# A nanobody on the helical face of a carrier domain

The surface this nanobody covered was centred on a helix with exposed leucines and phenylalanines, bordered by acidic residues and neighbouring loops. It belonged to a carrier domain-containing protein from Gammaproteobacteria. All structures and outcomes here were computed rather than measured, with each effect judged by comparing predicted interfaces.

Target sequence: MTTIADQVREIIASELKIDAAGVTSGSTLEDWGADSLDFLEAIFAIETHFDISFPDDEESRAVSDFDSLVRIVEGEVNAKIAA

Starting nanobody: QVKLQESGGGLVQPGGSLRLSCASSVPVSSLESVGWYRQAPGKQRELVAGIYSYGRTKYADSVKGRFTISRDDAKNTVFLQMNSLTTEDTAVYYCNAIEDADGAYSFYWGQGTQVTVSS

Backbone model:
């Protein structure tokens, strides 16, 4: 069974062309060597995969690491299901 | 926070040119990057061009040689010069800004400006 975190890891690794083993809990954008535009492209790939939209209101929060990214995705997926 | 306002869209004939502007409520030099994205009906939003705080640019292959992104720090504005337009360039063009605060990226979007290339 593949978790949301596992799917996010694979998407990040694929989009940034890095080893999925490096996309771990506690790892950061800096650890992945991601530049800002490359990371935004990875965000789009995640949105497409899960059919979600990342928050863009005043409560949108900066994304700095794998765990915060997964939390955002889990929140959006769960909100979509609960609708 | 960062507010972005696009302008310069419109109707243009194939082979024509347009210049898009993205005005920022904060100094554009303070942003990690500013980019132009576009979305045609029924398609996903795609990167067109981006410019980083340190001046490096990035272009989609489909627009290389035809589009030029530039930045005017005095006007807090980023421009996209679009030459040799074709009907395949028809889309809503969005300005995006990325702010880096202590290693965390925040994303901001404009409302978009329509570009229509039609004879």
């Amino acid at each position: 069974m593949t978790t949301i975190a596992d799917q996010v890891r694979e998407i990040i690794a694929s989009e940034l062309k890095i080893d999925a083993a490096g996309v771990t809990s506690g790892s950061t954008l800096e650890d992945w060597g991601a530049d800002s535009l490359d990371f935004l492209e990875a965000i789009f790939a995640i949105e497409t995969h899960f059919d979600i939209s990342f928050p863009d209101d005043e409560e949108s929060r900066a994304v700095s690491d794998f765990d915060s990214l997964v939390r955002i995705v889990e929140g959006e997926v769960n909100a979509k299901i609960a609708a | 926070q960062v507010k972005l306002q696009e302008s310069g869209g419109g109707l243009v004939q194939p082979g024509g040119s347009l210049r898009l502007s993205c005005a920022s409520s904060v100094p554009v030099s303070s942003l990690e990057s500013v980019g132009w994205y576009r979305q045609a009906p029924g398609k996903q939003r795609e990167l067109v061009a981006g410019i980083y705080s340190y001046g490096r640019t990035k272009y989609a292959d489909s627009v290389k040689g035809r589009f030029t992104i530039s930045r005017d720090d005095a006007k807090n504005t980023v421009f996209l010069q679009m030459n040799s337009l074709t009907t395949e360039d028809t889309a809503v063009y969005y300005c995006n800004a990325i702010e880096d605060a202590d290693g965390a990226y925040s994303f901001y979007w404009g409302q978009g400006t329509q570009v229509t290339v039609s004879s």

Numbering runs sequentially along each chain, without an antibody scheme. Residues belong to the binder unless labelled as the target's.

At the start, CDR1 sat against target S36 and L37, while CDR2 reached target D35, L37 and D38. Framework residues covered target L40 and F44, and CDR3 stretched across the helix to the loop around target V63. Each candidate was made from the running best and compared with it.

## CDR3 and the patch around target F39

D100F+Y105F, both in CDR3, was predicted to boost binding. D100 had lacked a steady partner, whereas F100 rested against target E30. F105 kept the tyrosine's contacts with target L29, S36 and F39 and its backbone hydrogen bond to target V63, and added target A34 and D35. Removing a charge near a glutamate or a hydroxyl from a snug site could each have helped. This candidate became the running best.

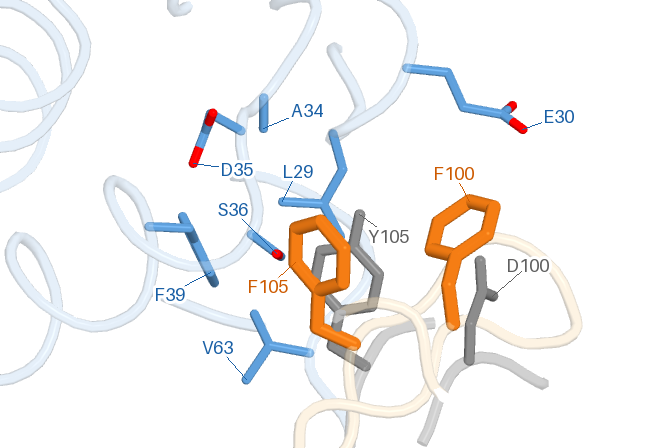
D100F+Y105F is shown near target L29, E30 and F39, with old side chains gray, new ones orange and target residues blue. Each close-up shows one of several predicted models, with close polar atoms joined by dashes; the description keeps to bonds found in a majority of the models.

G103A+F105N came out far behind in the prediction. The binder could not be placed reliably, leaving no new contacts to read. Asparagine probably replaced the ring poorly against target L29 and F39, and alanine may have restricted CDR3 where glycine had only grazed the target.

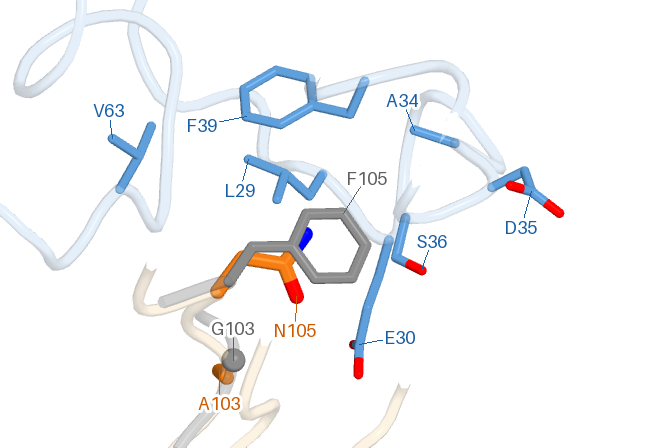
G103A+F105N is shown with target L29, E30, F39 and V63.

Y52F+F105L was predicted to diminish binding sharply. In CDR2, F52 still touched target D35 and L37 but lacked the hydroxyl for a hydrogen bond to the aspartate. L105 retained packing only with target F39, and its backbone bond moved from target V63 to A62, suggesting that the loop had slipped.

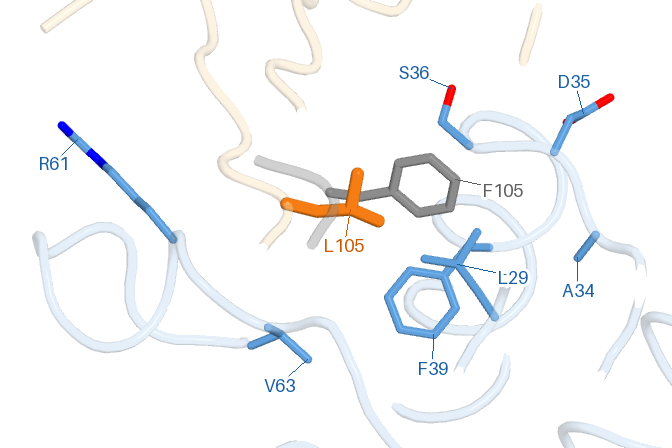
F105L appears beside target L29, F39 and V63.

With E32Y+F105H, the prediction fell far behind, and no dependable binding arrangement emerged. E32 in CDR1 had only brushed target S36. A bulky ring there, or a more polar ring at 105, may have fitted badly, but there were no contacts to check this against.

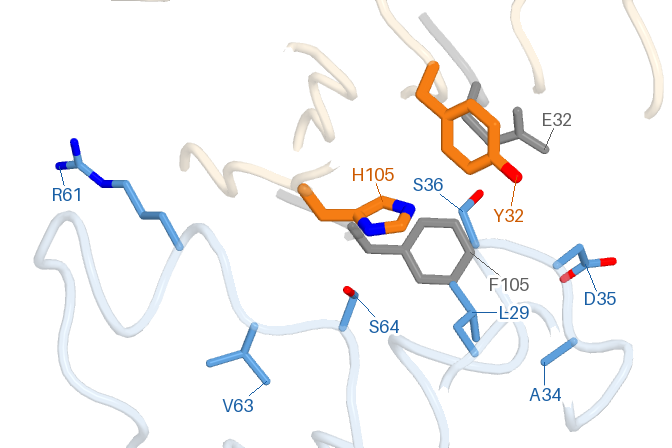
E32Y+F105H is drawn with target L29, S36 and V63.

E32P+S106H came out far behind in the prediction, again without a trustworthy placement. Both original residues had been marginal contacts, with S106 in CDR3 skimming target R61 and A62. Proline might have distorted CDR1, or histidine crowded the target loop, though both ideas are guesses.

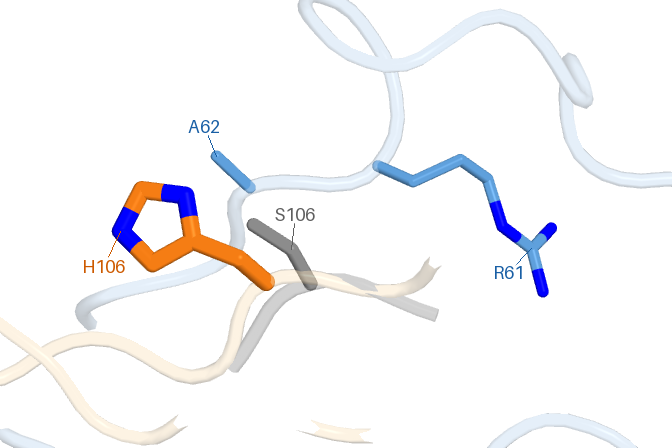
S106H is shown next to target R61 and A62.

## The helix face at target L37 and L40

N96F+Y108N, at the two ends of CDR3, came out ahead in the prediction. N96 had hardly reached target L40, but F96 lay against both target L37 and L40, a plausible match of a nonpolar ring to exposed leucines. N108 largely gave up the tyrosine's contact with target R61.

Elsewhere, R45 and K58 gained salt bridges to target E47 and E41 respectively, while Y37 lost contact with target L40 and E41. Neither edit was tested alone, and both were carried forward with D100F+Y105F as the running best.

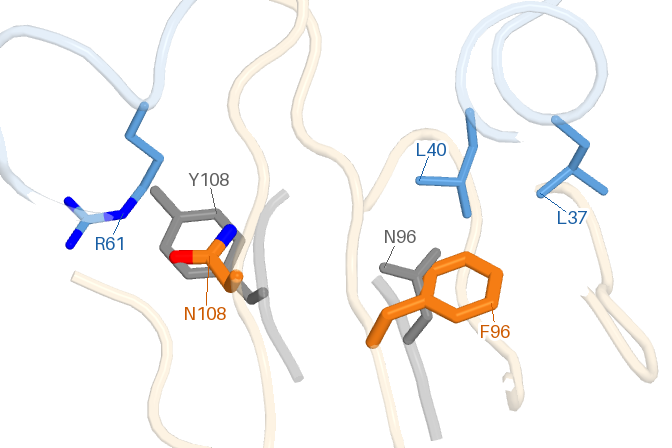
N96F+Y108N is shown with target L37, L40 and R61.

Y52R+F105T was predicted to diminish binding. R52 exchanged the hydrogen bond to target D35 for a salt bridge. T105 held the backbone bond to target V63, but its packing shrank to target F39 alone. Any benefit from the charge pair apparently fell short of covering the losses.

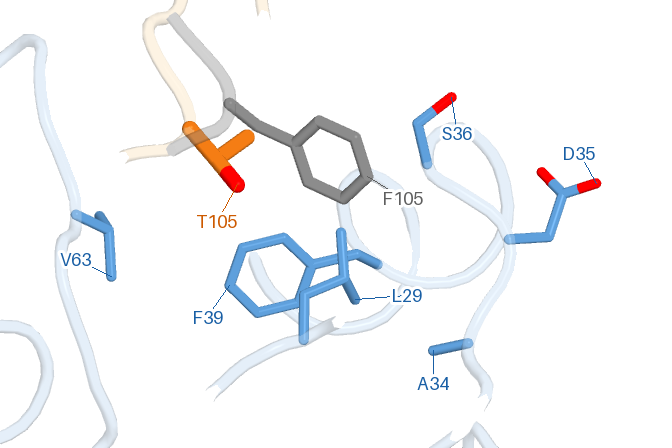
F105T appears among target L29, S36, F39 and V63.

For E32H+I51W, predicted binding was greatly diminished. H32 scarcely met target S36, where the glutamate had by then been resting, and W51 in CDR2 found no stable partner. Neighbouring Y52 lost its hydrogen bond to target D35, so the large tryptophan may have displaced CDR2.

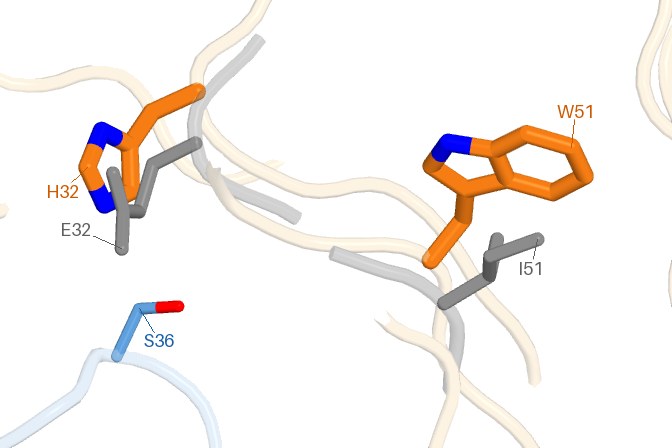
E32H+I51W is drawn with target S36.

S33N+F96P landed far behind in the prediction. In CDR1, N33 preserved serine's hydrogen bond to target S36 and its contact with target L37. P96 lost both target leucines, and F107 lost its backbone pairing with target R61. That pattern pointed toward the proline, without isolating it.

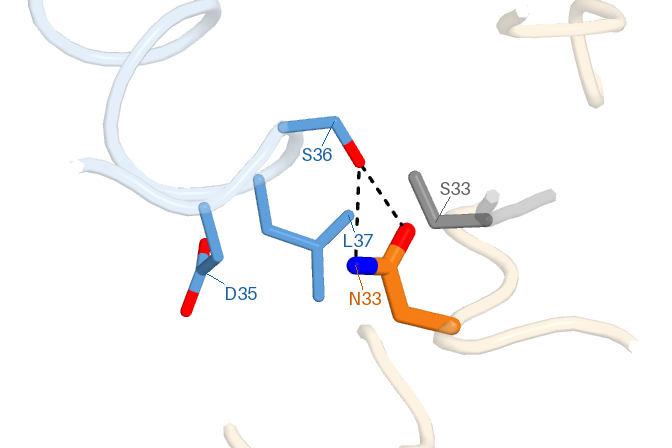
S33N is shown beside target D35, S36 and L37.

F96N+F105L was predicted to diminish binding substantially. Back as asparagine, position 96 touched target L40 but no longer L37. L105 still reached target L29, S36 and F39 but missed A34 and D35. Removing both rings probably left too little surface in contact at two neighbouring patches.

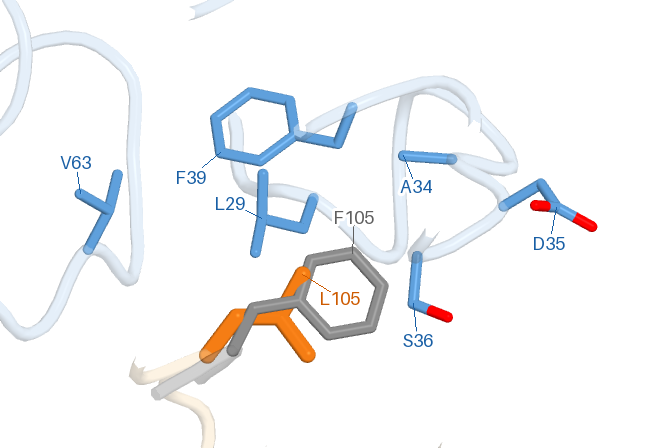
F105L is drawn against target L29, A34, D35 and F39.

## Between target S36 and the loop at V63

A104Y+F105S came out far behind in the prediction. Y104 touched only target S64, as alanine had. S105 kept the backbone bond to target V63 but lost all of the ring's packing, which suggested that this bond could not stand in for side-chain contact.

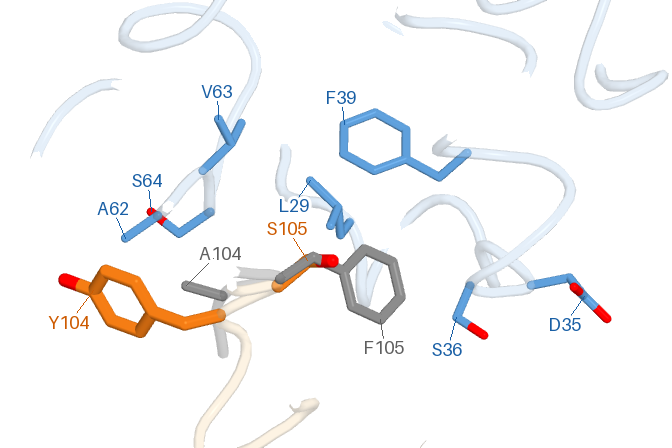
A104Y+F105S appears with target F39, V63 and S64.

S33D+F105Y was predicted to diminish binding by a wide margin. D33 kept serine's contacts but brought a negative charge near target D35, a possible source of repulsion. Y105 traded packing against target A34 for a hydrogen bond to its backbone, while S106 lost contact with target A62 and F107 lost its backbone pairing with target R61.

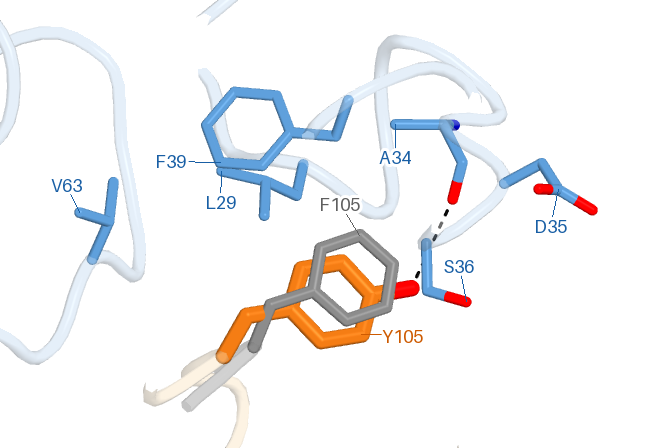
F105Y is shown near target A34, S36 and F39.

The prediction put F105Y+F107M behind the running best. Y105 kept the ring's contacts and added hydrogen bonds to the backbone of target A34 and S36. Further along CDR3, M107 still covered target F39 and L40 but lost target I43 and the hydrogen bonds to target R61. Flexible methionine may have braced this stretch less well than phenylalanine.

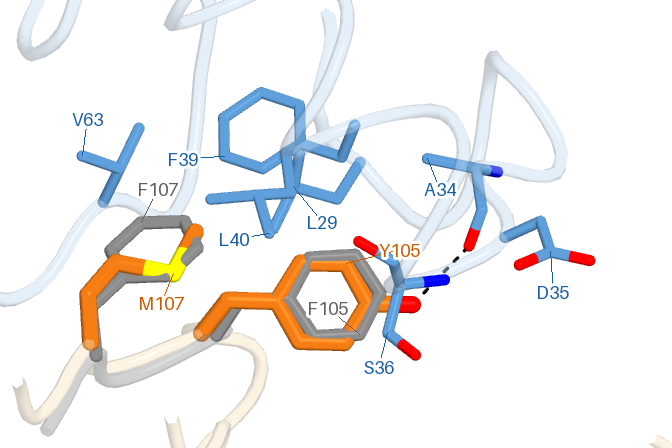
F105Y+F107M is drawn with target A34, S36, F39 and L40.

S33F+G103N was predicted to diminish binding steeply. F33 still touched target L37 but could not supply serine's hydrogen bond to target S36, and Y52 lost its own contact with that leucine. N103 remained as peripheral as glycine. Crowding at 33 was a plausible cause, although a loop may also need glycine for its shape.

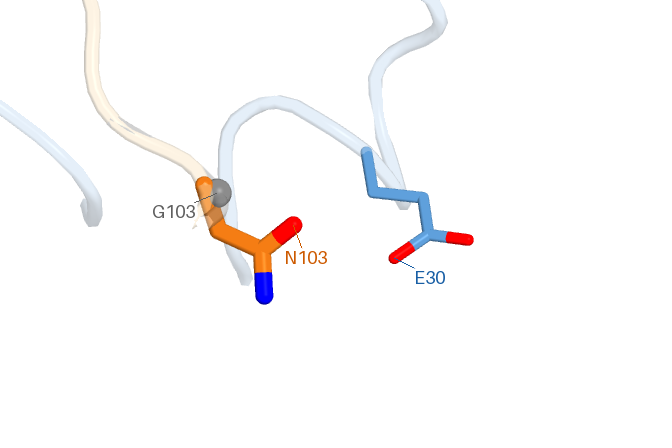
G103N is shown with target E30.

F105Y+N108E came out behind in the prediction. Y105 again bonded to the backbone of target A34 and S36, and E108 formed a salt bridge with target R61, which asparagine had only grazed. These added contacts did not explain the result. Stripping water from polar groups can cost more than their new bonds return.

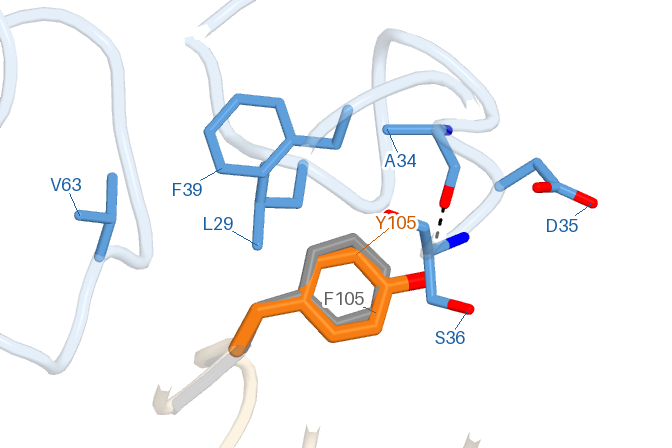
F105Y appears alongside target A34, D35 and S36.

I98T+F105S fell far behind in the prediction. In CDR3, T98 gained a hydrogen bond to target S36 but gave up target L40, while S33 lost its own bond to that serine. S105 made only glancing contacts and no longer bonded to target V63. Small polar side chains seemed a poor exchange for two hydrophobic ones.

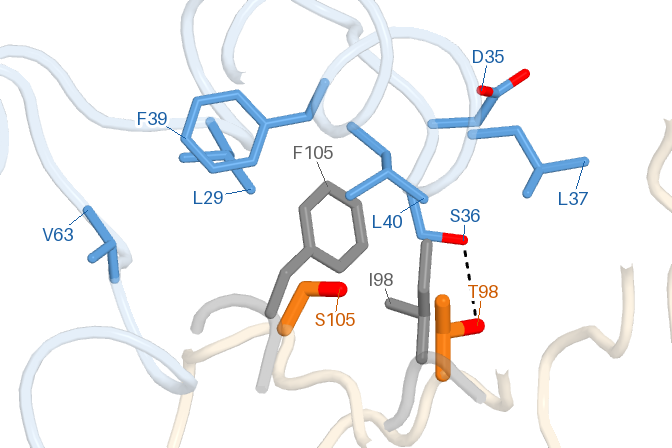
I98T+F105S is shown with target S36, F39, L40 and V63.

E32G+F105Y was predicted to diminish binding. Glycine removed the glutamate's contact with target S36 and may have loosened CDR1. Y105 hydrogen-bonded to the backbone of target A34 and S36 but no longer packed against the alanine. Once again, extra bonds from the tyrosine came without a net gain.

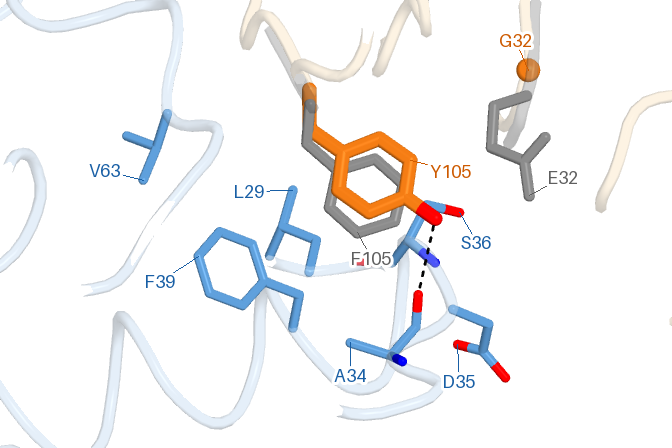
E32G+F105Y is drawn near target A34, S36 and F39.

I98F+G103I came out far behind in the prediction. F98 met the same target residues as isoleucine, S36 and L40, and I103 merely brushed target L29. However, F105 lost target A34 and its backbone bond to target V63. Added bulk at either edited position may have pushed CDR3 out of place.

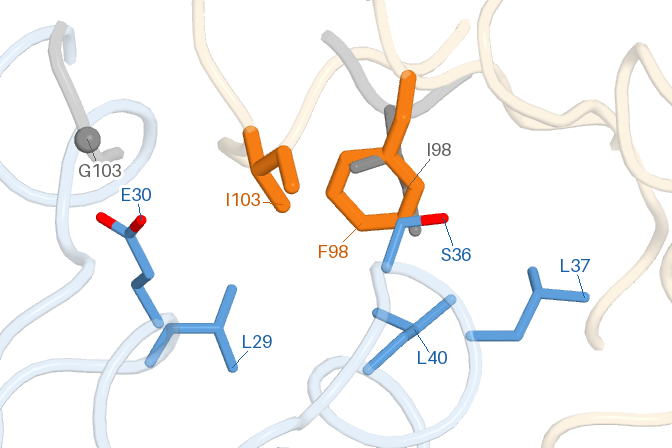
I98F+G103I appears with target L29, S36 and L40.

With I98V+F105L, predicted binding diminished. The shorter V98 kept target S36 but fell short of L40, and L105 lost target A34 and D35 while holding the bond to target V63. Both side chains remained hydrophobic, so reach and shape probably mattered as well.

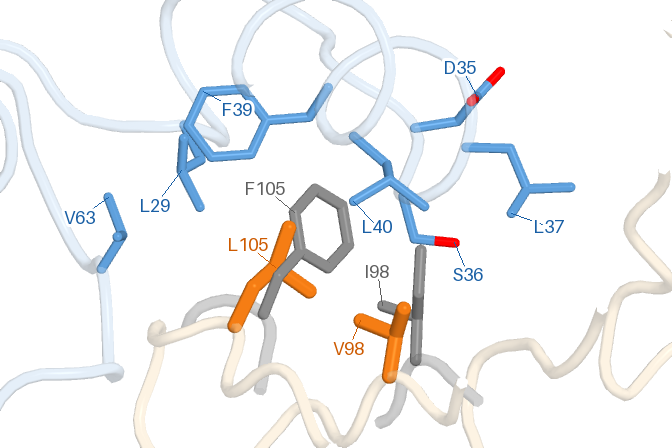
I98V+F105L is shown among target L29, S36, F39 and L40.

## The whole interface

The overall best design carried N96F+D100F+Y105F+Y108N, all in CDR3. It came out far ahead of the start in the prediction, with moderate confidence in its modelled interface.

Final sequence: QVKLQESGGGLVQPGGSLRLSCASSVPVSSLESVGWYRQAPGKQRELVAGIYSYGRTKYADSVKGRFTISRDDAKNTVFLQMNSLTTEDTAVYYCFAIEFADGAFSFNWGQGTQVTVSS

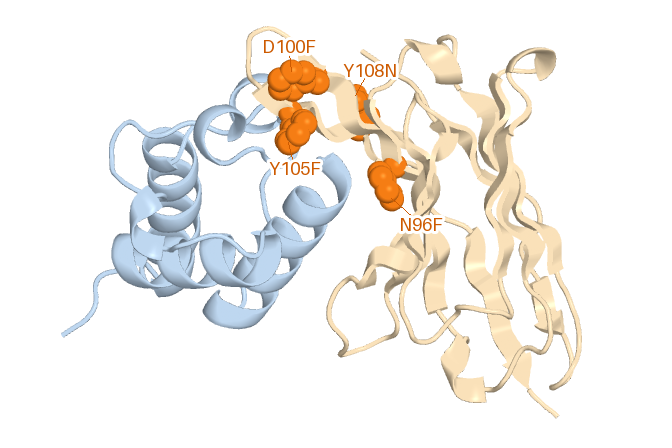
The whole final complex is shown with the target pale blue, the binder pale orange and the side chains of N96F+D100F+Y105F+Y108N as orange spheres.

The predictions favored a hydrophobic CDR3 fitted closely to the helix: F96 on target L37 and L40, I98 on target S36 and L40, F105 between target L29 and F39, and F107 on target F39, L40 and I43. Backbone bonds from 105 and 107 tied the loop to target V63 and R61. Every candidate that replaced F105 fell behind, although edits always came in pairs, so preferences at single positions remain inferences. F100 lay against target E30, while position 108 seemed to need little contact.

Around that core, the predictions favored a small, neutral hydrogen-bonding residue at 33 for target S36, tyrosine at 52 for target D35, and positive charges at 45 and 58 facing the acidic border. They leaned against small or polar replacements in the core, extra bulk at 51 or 98, proline at 32 or 96, and giving up glycine at 103. Candidates that gained a hydrogen bond or salt bridge while shrinking a core side chain were consistently predicted to bind less well.